Q: The target is a DUF2922 domain-containing protein from Clostridium, possibly a single domain of it: MEYTLAMNFLTESGLKTTLSVSGVKTSLTKDEVNALMDIVISKNIFETNSGDLVKKAGAQLTQRQVTKFDVA

The starting binder is a nanobody: QVQLVESGGGSVQAGGSLRLSCAASGKTDSIVIMGWFRQAPGKEREGVAALSIRRGRTYYADSVKGRFTVSLDNAKNTVYLQMNSLKPEDTALYYCAALRLLSGSDDYIRLELYWGQGTQVTVSA

Backbone model:
């Protein structure tokens, strides 16, 4: 079971930026996602042409399940 | 496209030390963060320590601050976890993880999280 976490932020200039992380092995609660987004902002890990990521603007967790069929 | 191989796990008595190693191979040039997670029996996987490759910034869970140190040998693409003053509650399967930048633009940054197979750490009372 694999999850993708998409985290939406606002930059210093007010534009939206999405960080999409695939390969997540477990589901995440709202509190865990909030804490992660706070770390992303406070540690200033990512930089964009529109400035640093400064405000949380939403998040989505997507679960992917693939069933493959061997046909012929 | 990144393989991670952990080593250095084992059994130790409380108060002891262990040093974990994680060697990265494959498309390592685009790795932006490396770190350590752990999973104790019956618990969810939790973050332990991490290091930003380019910026050299570190993160530690509150439960390990002052006892664990994460470091990087950039020439060998190897991250280490020095674990001192070990406690029975540190007993867990320890996983190396790497966050690789796949693509990035001003509005969308794609990252992928890669995992090692884990190395067991057991701390006896």
């Amino acid at each position: 079971m694999e999850y993708t976490l998409a985290m939406n932020f606002l930059t210093e200039s007010g534009l939206k930026t999405t960080l999409s992380v695939s390969g997540v092995k477990t589901s995440l609660t709202k509190d865990e996602v909030n804490a992660l987004m706070d770390i992303v902002i406070s540690k200033n890990i990512f930089e964009t042409n529109s400035g640093d990521l400064v405000k949380k603007a939403g998040a989505q967790l997507t679960q992917r399940q693939v069933t493959k069929f061997d046909v012929a | 496209q990144v393989q991670l191989v952990e080593s250095g796990g084992g059994s130790v008595q409380a108060g002891g030390s262990l040093r974990l190693s994680c060697a990265a191979s494959g498309k390592t040039d685009s790795i932006v963060i490396m770190g350590w997670f752990r999973q104790a029996p019956g618990k969810e996987r939790e973050g332990v320590a991490a290091l930003s490759i380019r910026r050299g910034r570190t993160y530690y869970a509150d439960s390990v601050k002052g006892r664990f140190t994460v470091s990087l040998d950039n020439a060998k693409n190897t991250v280490y976890l020095q674990m001192n003053s070990l406690k029975p509650e540190d007993t867990a399967l320890y996983y190396c993880a790497a966050l690789r930048l796949l693509s990035g633009s001003d509005d969308y940054i794609r990252l992928e999280l890669y995992w090692g197979q884990g190395t067991q750490v057991t701390v006896s009372a």

Where do they meet?

A: The site takes in the target's strand from K16 to S22, the loop G23 to T26, helix residues I39 and K43, and the loop N44 to S50, with E2 nearby. The binder's CDR3 pairs with the strand, while CDR1 and CDR2 face the helix and the loop after it. Numbering is sequential along each chain, not an antibody scheme. All structures and binding changes here are computed, not measured in a lab.

Q: Each step is compared with the parent, the best design so far. With R55N, D106T and L111N, is binding tightened or loosened?

A: Greatly loosened, by the look of the prediction. In the parent, R55 forms a salt bridge with the target's E47, D106 hydrogen-bonds to its N49, and L111 rests against its V21 and F46. The variant has no reliable pose, and the blame cannot be divided.

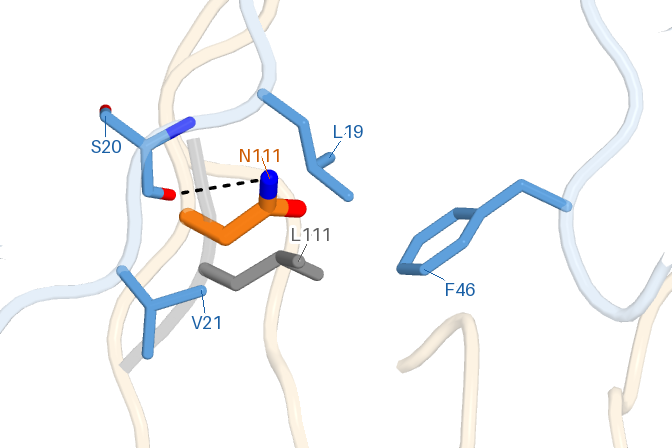
L111N beside the target's L19, S20, V21 and F46, with the old side chain gray, the new one orange and target residues blue. In every panel, a dashed line is a polar contact in that particular model; the discussion ignores those that don't recur across predictions.

Q: Is binding diminished in the Y108F variant?

A: No, it is predicted to be undiminished. Either ring lies against the target's T18 and S20, so the hydroxyl seems dispensable. The parent stays.

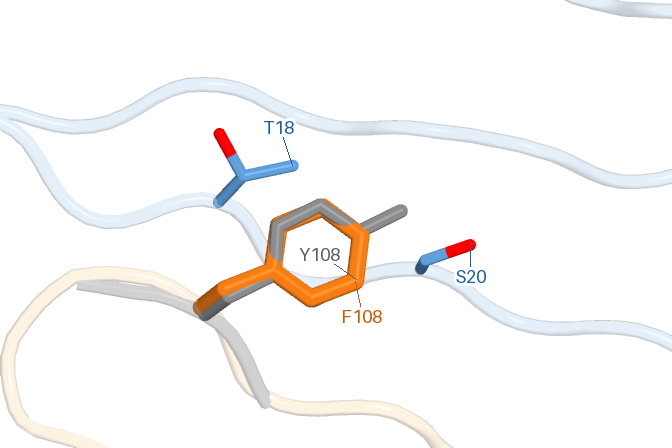
Y108F with the target's T18 and S20.

Q: Is a variant with R57G and E112H likely to gain or lose affinity?

A: It is predicted to gain, and becomes the parent. E112 sat near the target's E2, acid against acid; histidine removes that pairing and both touches and hydrogen-bonds to the target's S22. G57 gives up arginine's hydrogen bonds to the target backbone at K43 and N44. Relief of repulsion is a plausible cause, but neither edit is tested alone.

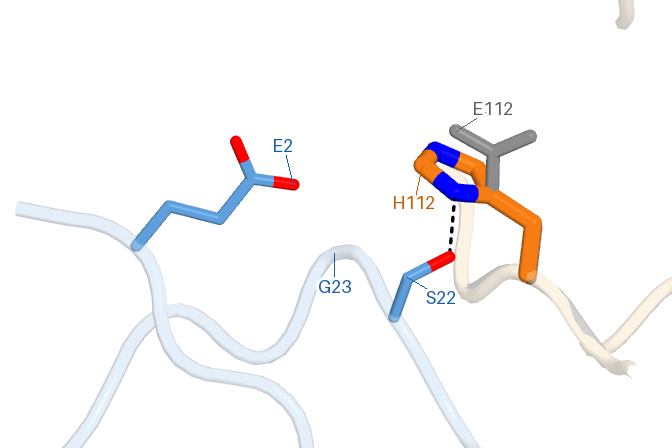
E112H with the target's E2, S22 and G23.

Q: Does R110P hurt binding?

A: No, predicted binding is essentially unchanged, and the edit is not kept. Both side chains only graze the target's S20, so there is probably little to lose.

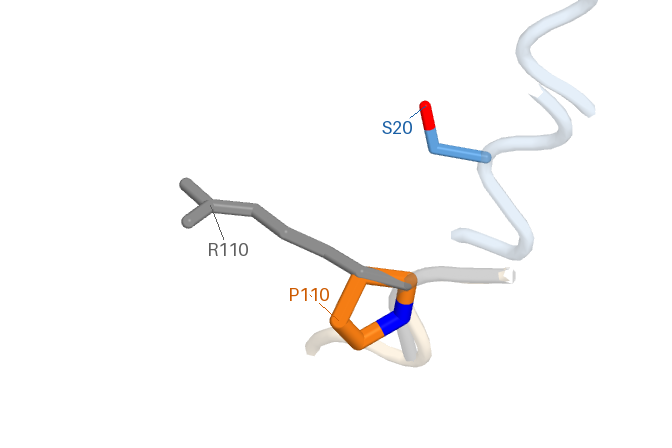
R110P with the target's S20.

Q: Is the variant with R55S, D106K and L111I predicted to improve on the parent?

A: No, it is a long step backward, with no dependable pose. Serine is too short for R55's salt bridge, lysine reverses the charge beside the target's N49, and isoleucine reshapes the contact with its L19, V21 and F46. Any of these could be responsible.

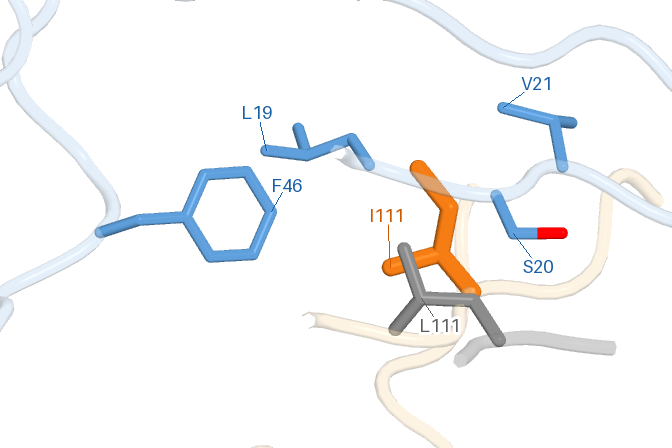
L111I with the target's L19, S20, V21 and F46.

Q: If the parent acquires T58L, R110K and L111G, which way does binding move?

A: Probably nowhere; the prediction stays flat, as the parent stays in place. G111 loses leucine's packing but keeps the backbone hydrogen bonds to the target's S20 and S22. L58 loses a backbone bond to the target's K43, and K110 makes only glancing contact. The pose shifts: R55 lets go of the target's N44 and E47, while the binder's I33 moves from the target's I45 to I39, and framework residues F37 and R45 reach the target's L28 and T26. These new contacts may offset the losses.

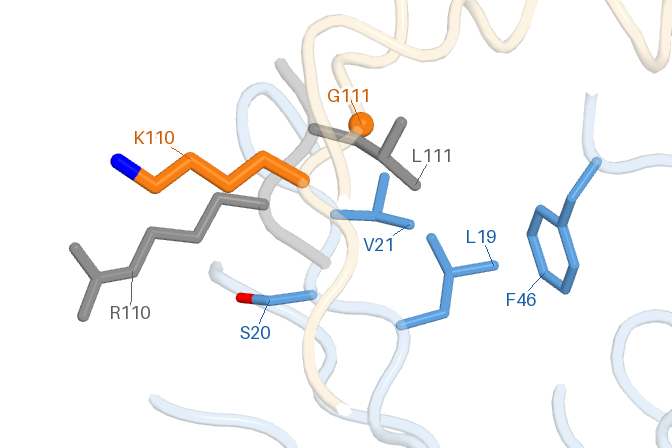
L111G and R110K with the target's L19, S20, V21 and F46.

Q: With I109T, is binding tightened or loosened?

A: Sharply loosened in the model, which finds no convincing pose. I109 lies against the target's T17 and L19 while its backbone pairs with the target's T18 and S20. Threonine is similarly branched but smaller and polar, so hydrophobic cover here appears important.

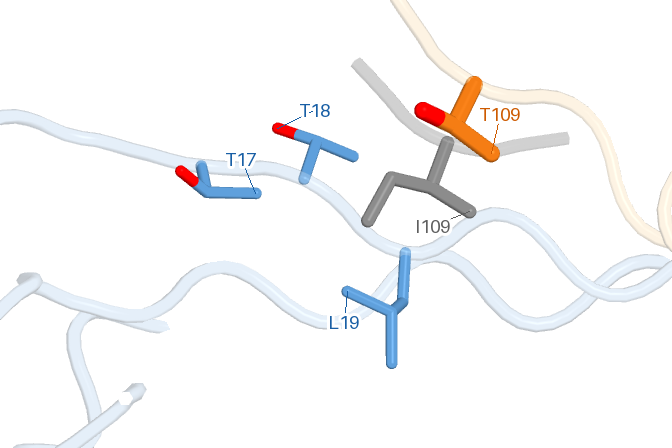
I109T, laid onto the parent's pose, with the target's T17, T18 and L19.

Q: Is binding diminished with D106P, H112E and L113F?

A: Yes, heavily, according to the prediction. P106 keeps a backbone bond to the target's T17 but loses aspartate's hold on its N49. E112 brings back the acid and loses the hydrogen bond to the target's S22. F113 adds contact with the target's V21, which evidently does not rescue the combination.

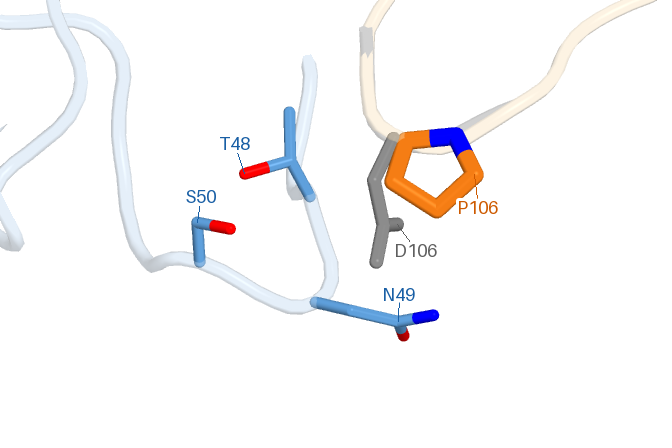
D106P with the target's T48, N49 and S50.

Q: Is a variant with D107P and R110P likely to gain or lose affinity?

A: Likely neither; predicted affinity holds, and the parent is retained. Position 107 bonds to the target's T18 through its backbone, which proline can still do with its carbonyl. P110 only brushes the target's S20, and D106 loses its backbone bond to the target's T17 at no evident cost.

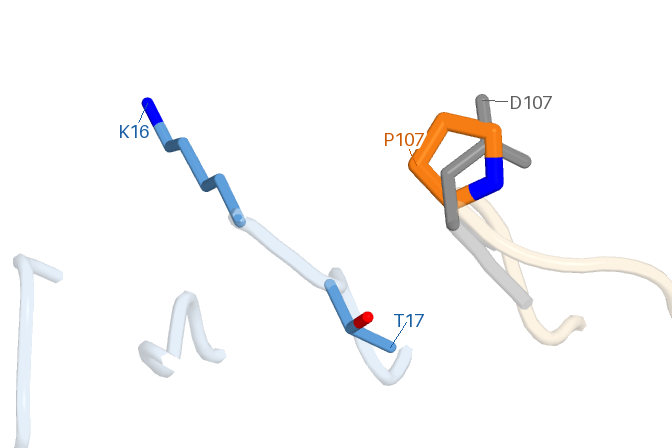
D107P with the target's K16 and T17.

Q: Do Y59T, Y108N and L111D hurt binding?

A: Yes, they are predicted to hurt it badly, leaving no trustworthy pose. They remove the rings that cover the target's I39 and its T18 and S20, and put a charge where leucine met its L19, V21 and F46. Burying an acid there should be costly, though that edit is not isolated.

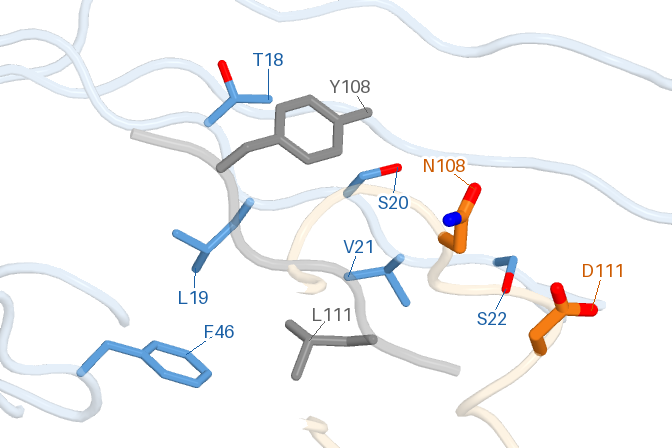
L111D and Y108N, laid onto the parent's pose, with the target's T18 to S22 and F46.

Q: Is the variant with S52L, I53T and D107P predicted to improve on the parent?

A: Yes, it is an improvement, and all three edits carry forward. S52 had no lasting contact, whereas leucine reaches the target's K43 and I45, as the binder's I33 leaves I45. Position 53 stays off the target, and P107 keeps the bond to its T18. D106 trades the target's T17 for T48 and S50, and the binder's R45 gains a backbone bond to the target's T26. Since D107P was neutral alongside R110P, the new hydrophobic contact at 52 is a reasonable but unproven explanation.

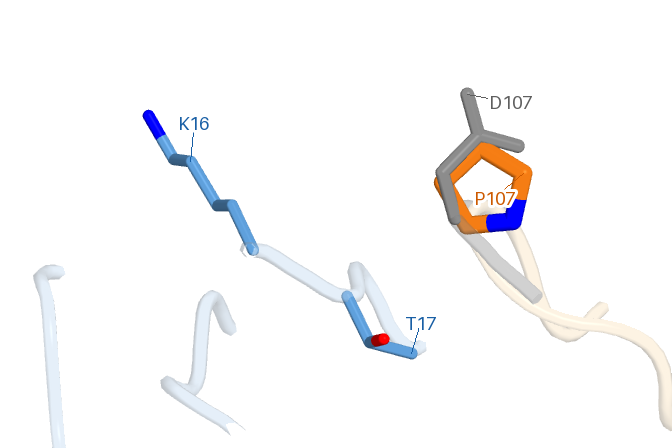
D107P with the target's K16 and T17.

Q: If the parent acquires G104S and R110P, which way does binding move?

A: Most likely it stays level in the model, and neither edit is kept. G104 hardly reached the target's E47, serine makes no consistent contact, and position 110 again just skims the target's S20.

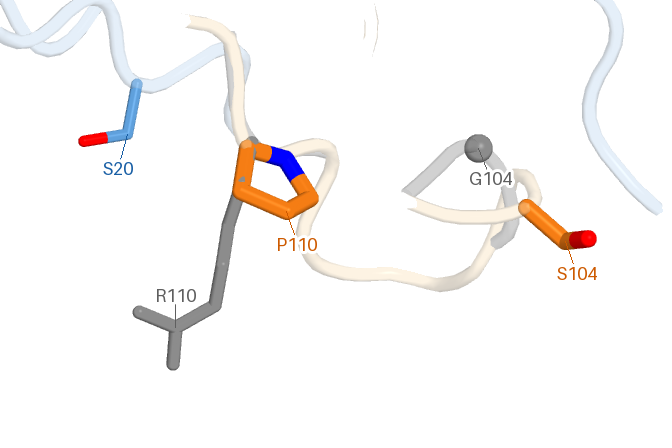
R110P and G104S with the target's S20.

Q: With Y108F on this parent, is binding tightened or loosened?

A: Seemingly neither, by the prediction. Here tyrosine also hydrogen-bonds to the target's S20. Phenylalanine loses that residue and keeps only the target's T18, suggesting that the bond adds little. Y108 stays.

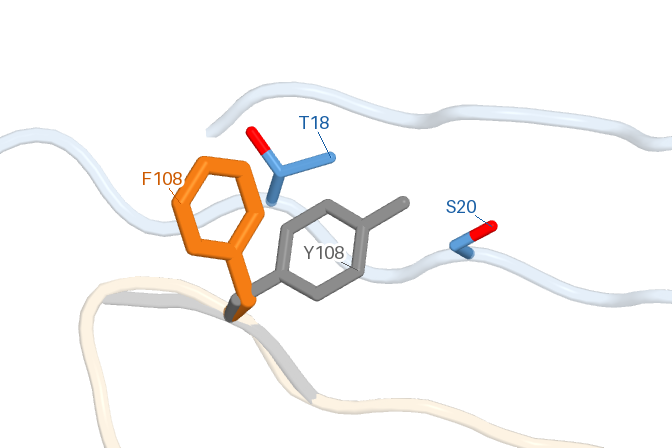
Y108F with the target's T18 and S20.

Q: Is binding diminished in the Y59F variant?

A: No, computed binding is about the same, so Y59 remains. The ring still covers the target's I39 and now touches its K43, while I109 loses a contact with its F46. The hydroxyl appears unnecessary.

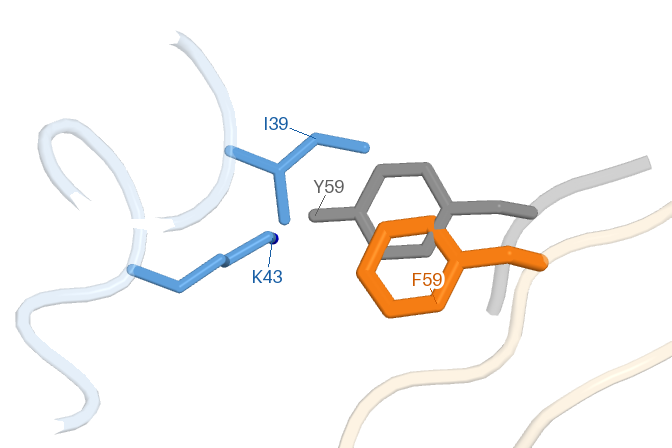
Y59F with the target's I39 and K43.

Q: Is the V32Y variant likely to gain or lose affinity?

A: It is expected to gain, and becomes the parent. Valine touched only the target's F46; the larger tyrosine spans its I45 and F46. Fuller cover of this hydrophobic pair probably helps, even though I109 loses touch with the target's F46.

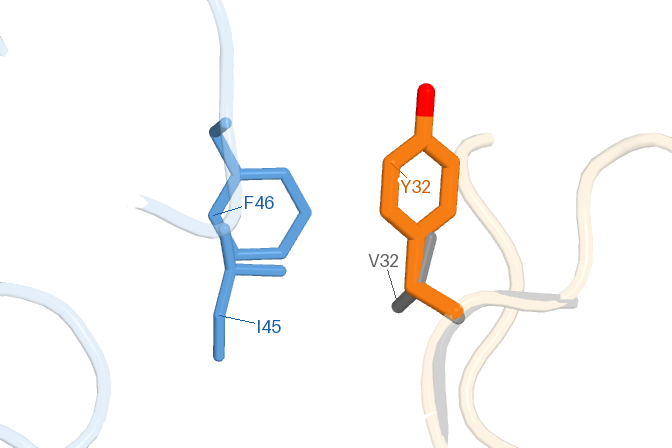
V32Y with the target's I45 and F46.

Q: Does Y32F hurt binding?

A: Yes, it hurts predicted binding, so tyrosine stays. Phenylalanine meets the same target residues, I45 and F46. The hydroxyl seems to matter, but the contacts do not show why.

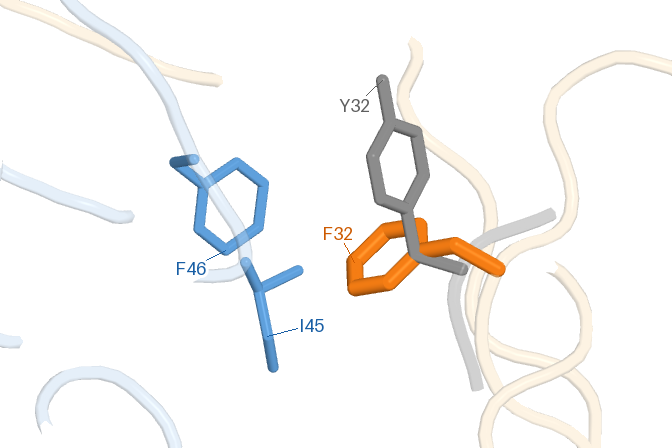
Y32F with the target's I45 and F46.

Q: Is the Y108T variant predicted to improve on the parent?

A: No, it is roughly equal and is set aside. Threonine scarcely reaches the target's T18 and S20, so even the ring looks optional. D106 rearranges, exchanging contacts with the target's N49 for hydrogen bonds to its T17 and T48, which may compensate.

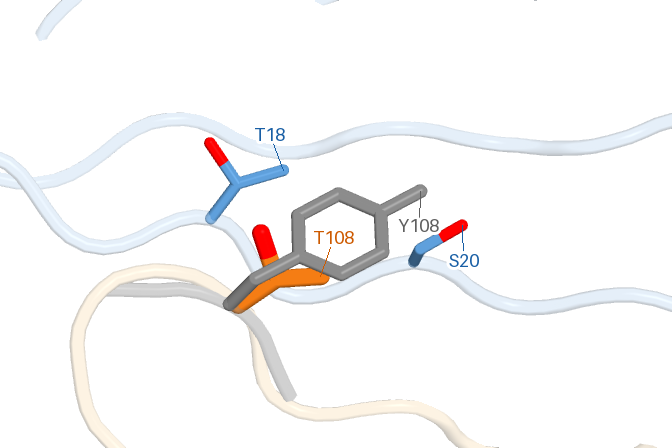
Y108T with the target's T18 and S20.

Q: If the parent acquires L99P and L111G, which way does binding move?

A: Steeply downward in the prediction, with no credible pose. Both leucines press on the target's V21. L111G was tolerated in an earlier combination, so the cause may be losing both together, or proline distorting the base of CDR3.

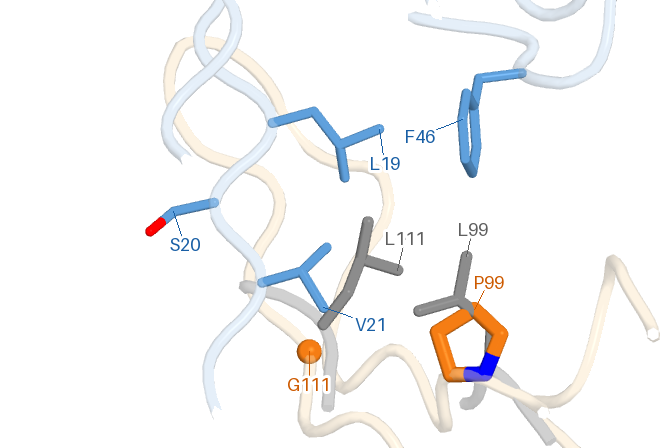
L111G and L99P with the target's L19, S20, V21 and F46.

Q: With Y32P, S105D and I109T, is binding tightened or loosened?

A: Loosened, the model suggests, so the parent stands. P32 keeps the target's F46 but loses its I45, and D105 loses a faint contact with its N49. T109 keeps the backbone pairing and the target's L19 but no longer covers its T17, while P107 gains a backbone bond to that residue. Reduced packing fits the decline, though the contacts do not explain why a pose survives I109T this time.

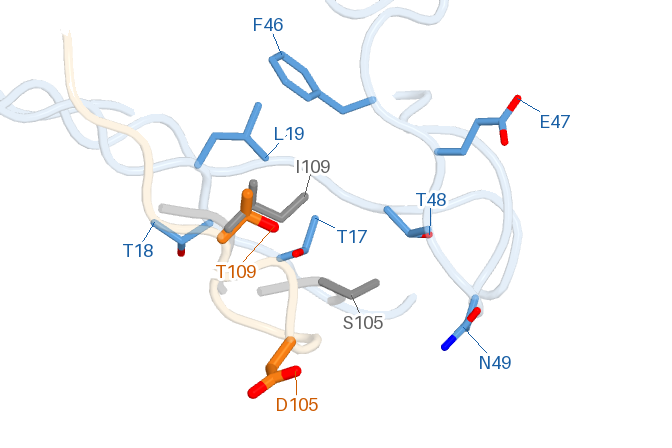
I109T and S105D with the target's T17 to L19 and F46 to N49.

Q: Which design is best overall?

A: The one carrying V32Y, S52L, I53T, R57G, D107P and E112H, predicted to bind far better than the start: QVQLVESGGGSVQAGGSLRLSCAASGKTDSIYIMGWFRQAPGKEREGVAALLTRRGGTYYADSVKGRFTVSLDNAKNTVYLQMNSLKPEDTALYYCAALRLLSGSDPYIRLHLYWGQGTQVTVSA

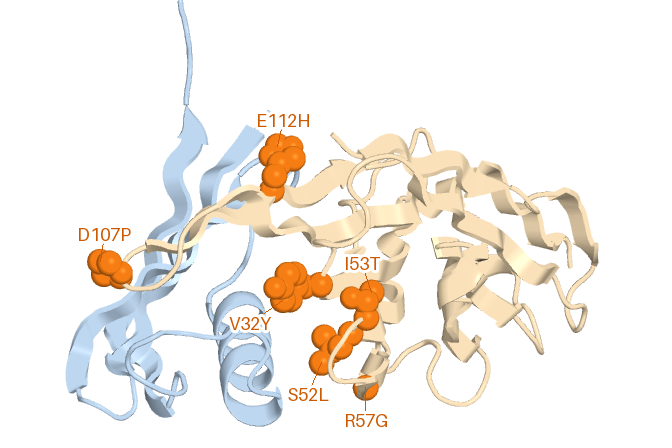
The whole final complex, target pale blue and binder pale orange, with side chains that differ from the start as orange spheres.

Q: What does this target want from a binder?

A: The predictions favor a CDR3 whose backbone, at 107, 109, 111 and 113, pairs with the target's T18, S20 and S22. Hydrophobic side chains back it up: isoleucine at 109 most clearly, with leucines at 99 and 111 by the target's V21. Around the target's I39, K43, I45 and F46, they favor tyrosine at 32, leucine at 52 and a ring at 59. Histidine at 112 and aspartate at 106 suit the polar edges, though that evidence comes from combined edits. Positions 107, 108 and 110 tolerate varied side chains.

The predictions argue against threonine at 109 and dropping the hydroxyl at 32. Less certainly, they discourage an acid near the target's E2, polar side chains at 111, and replacing D106 or R55.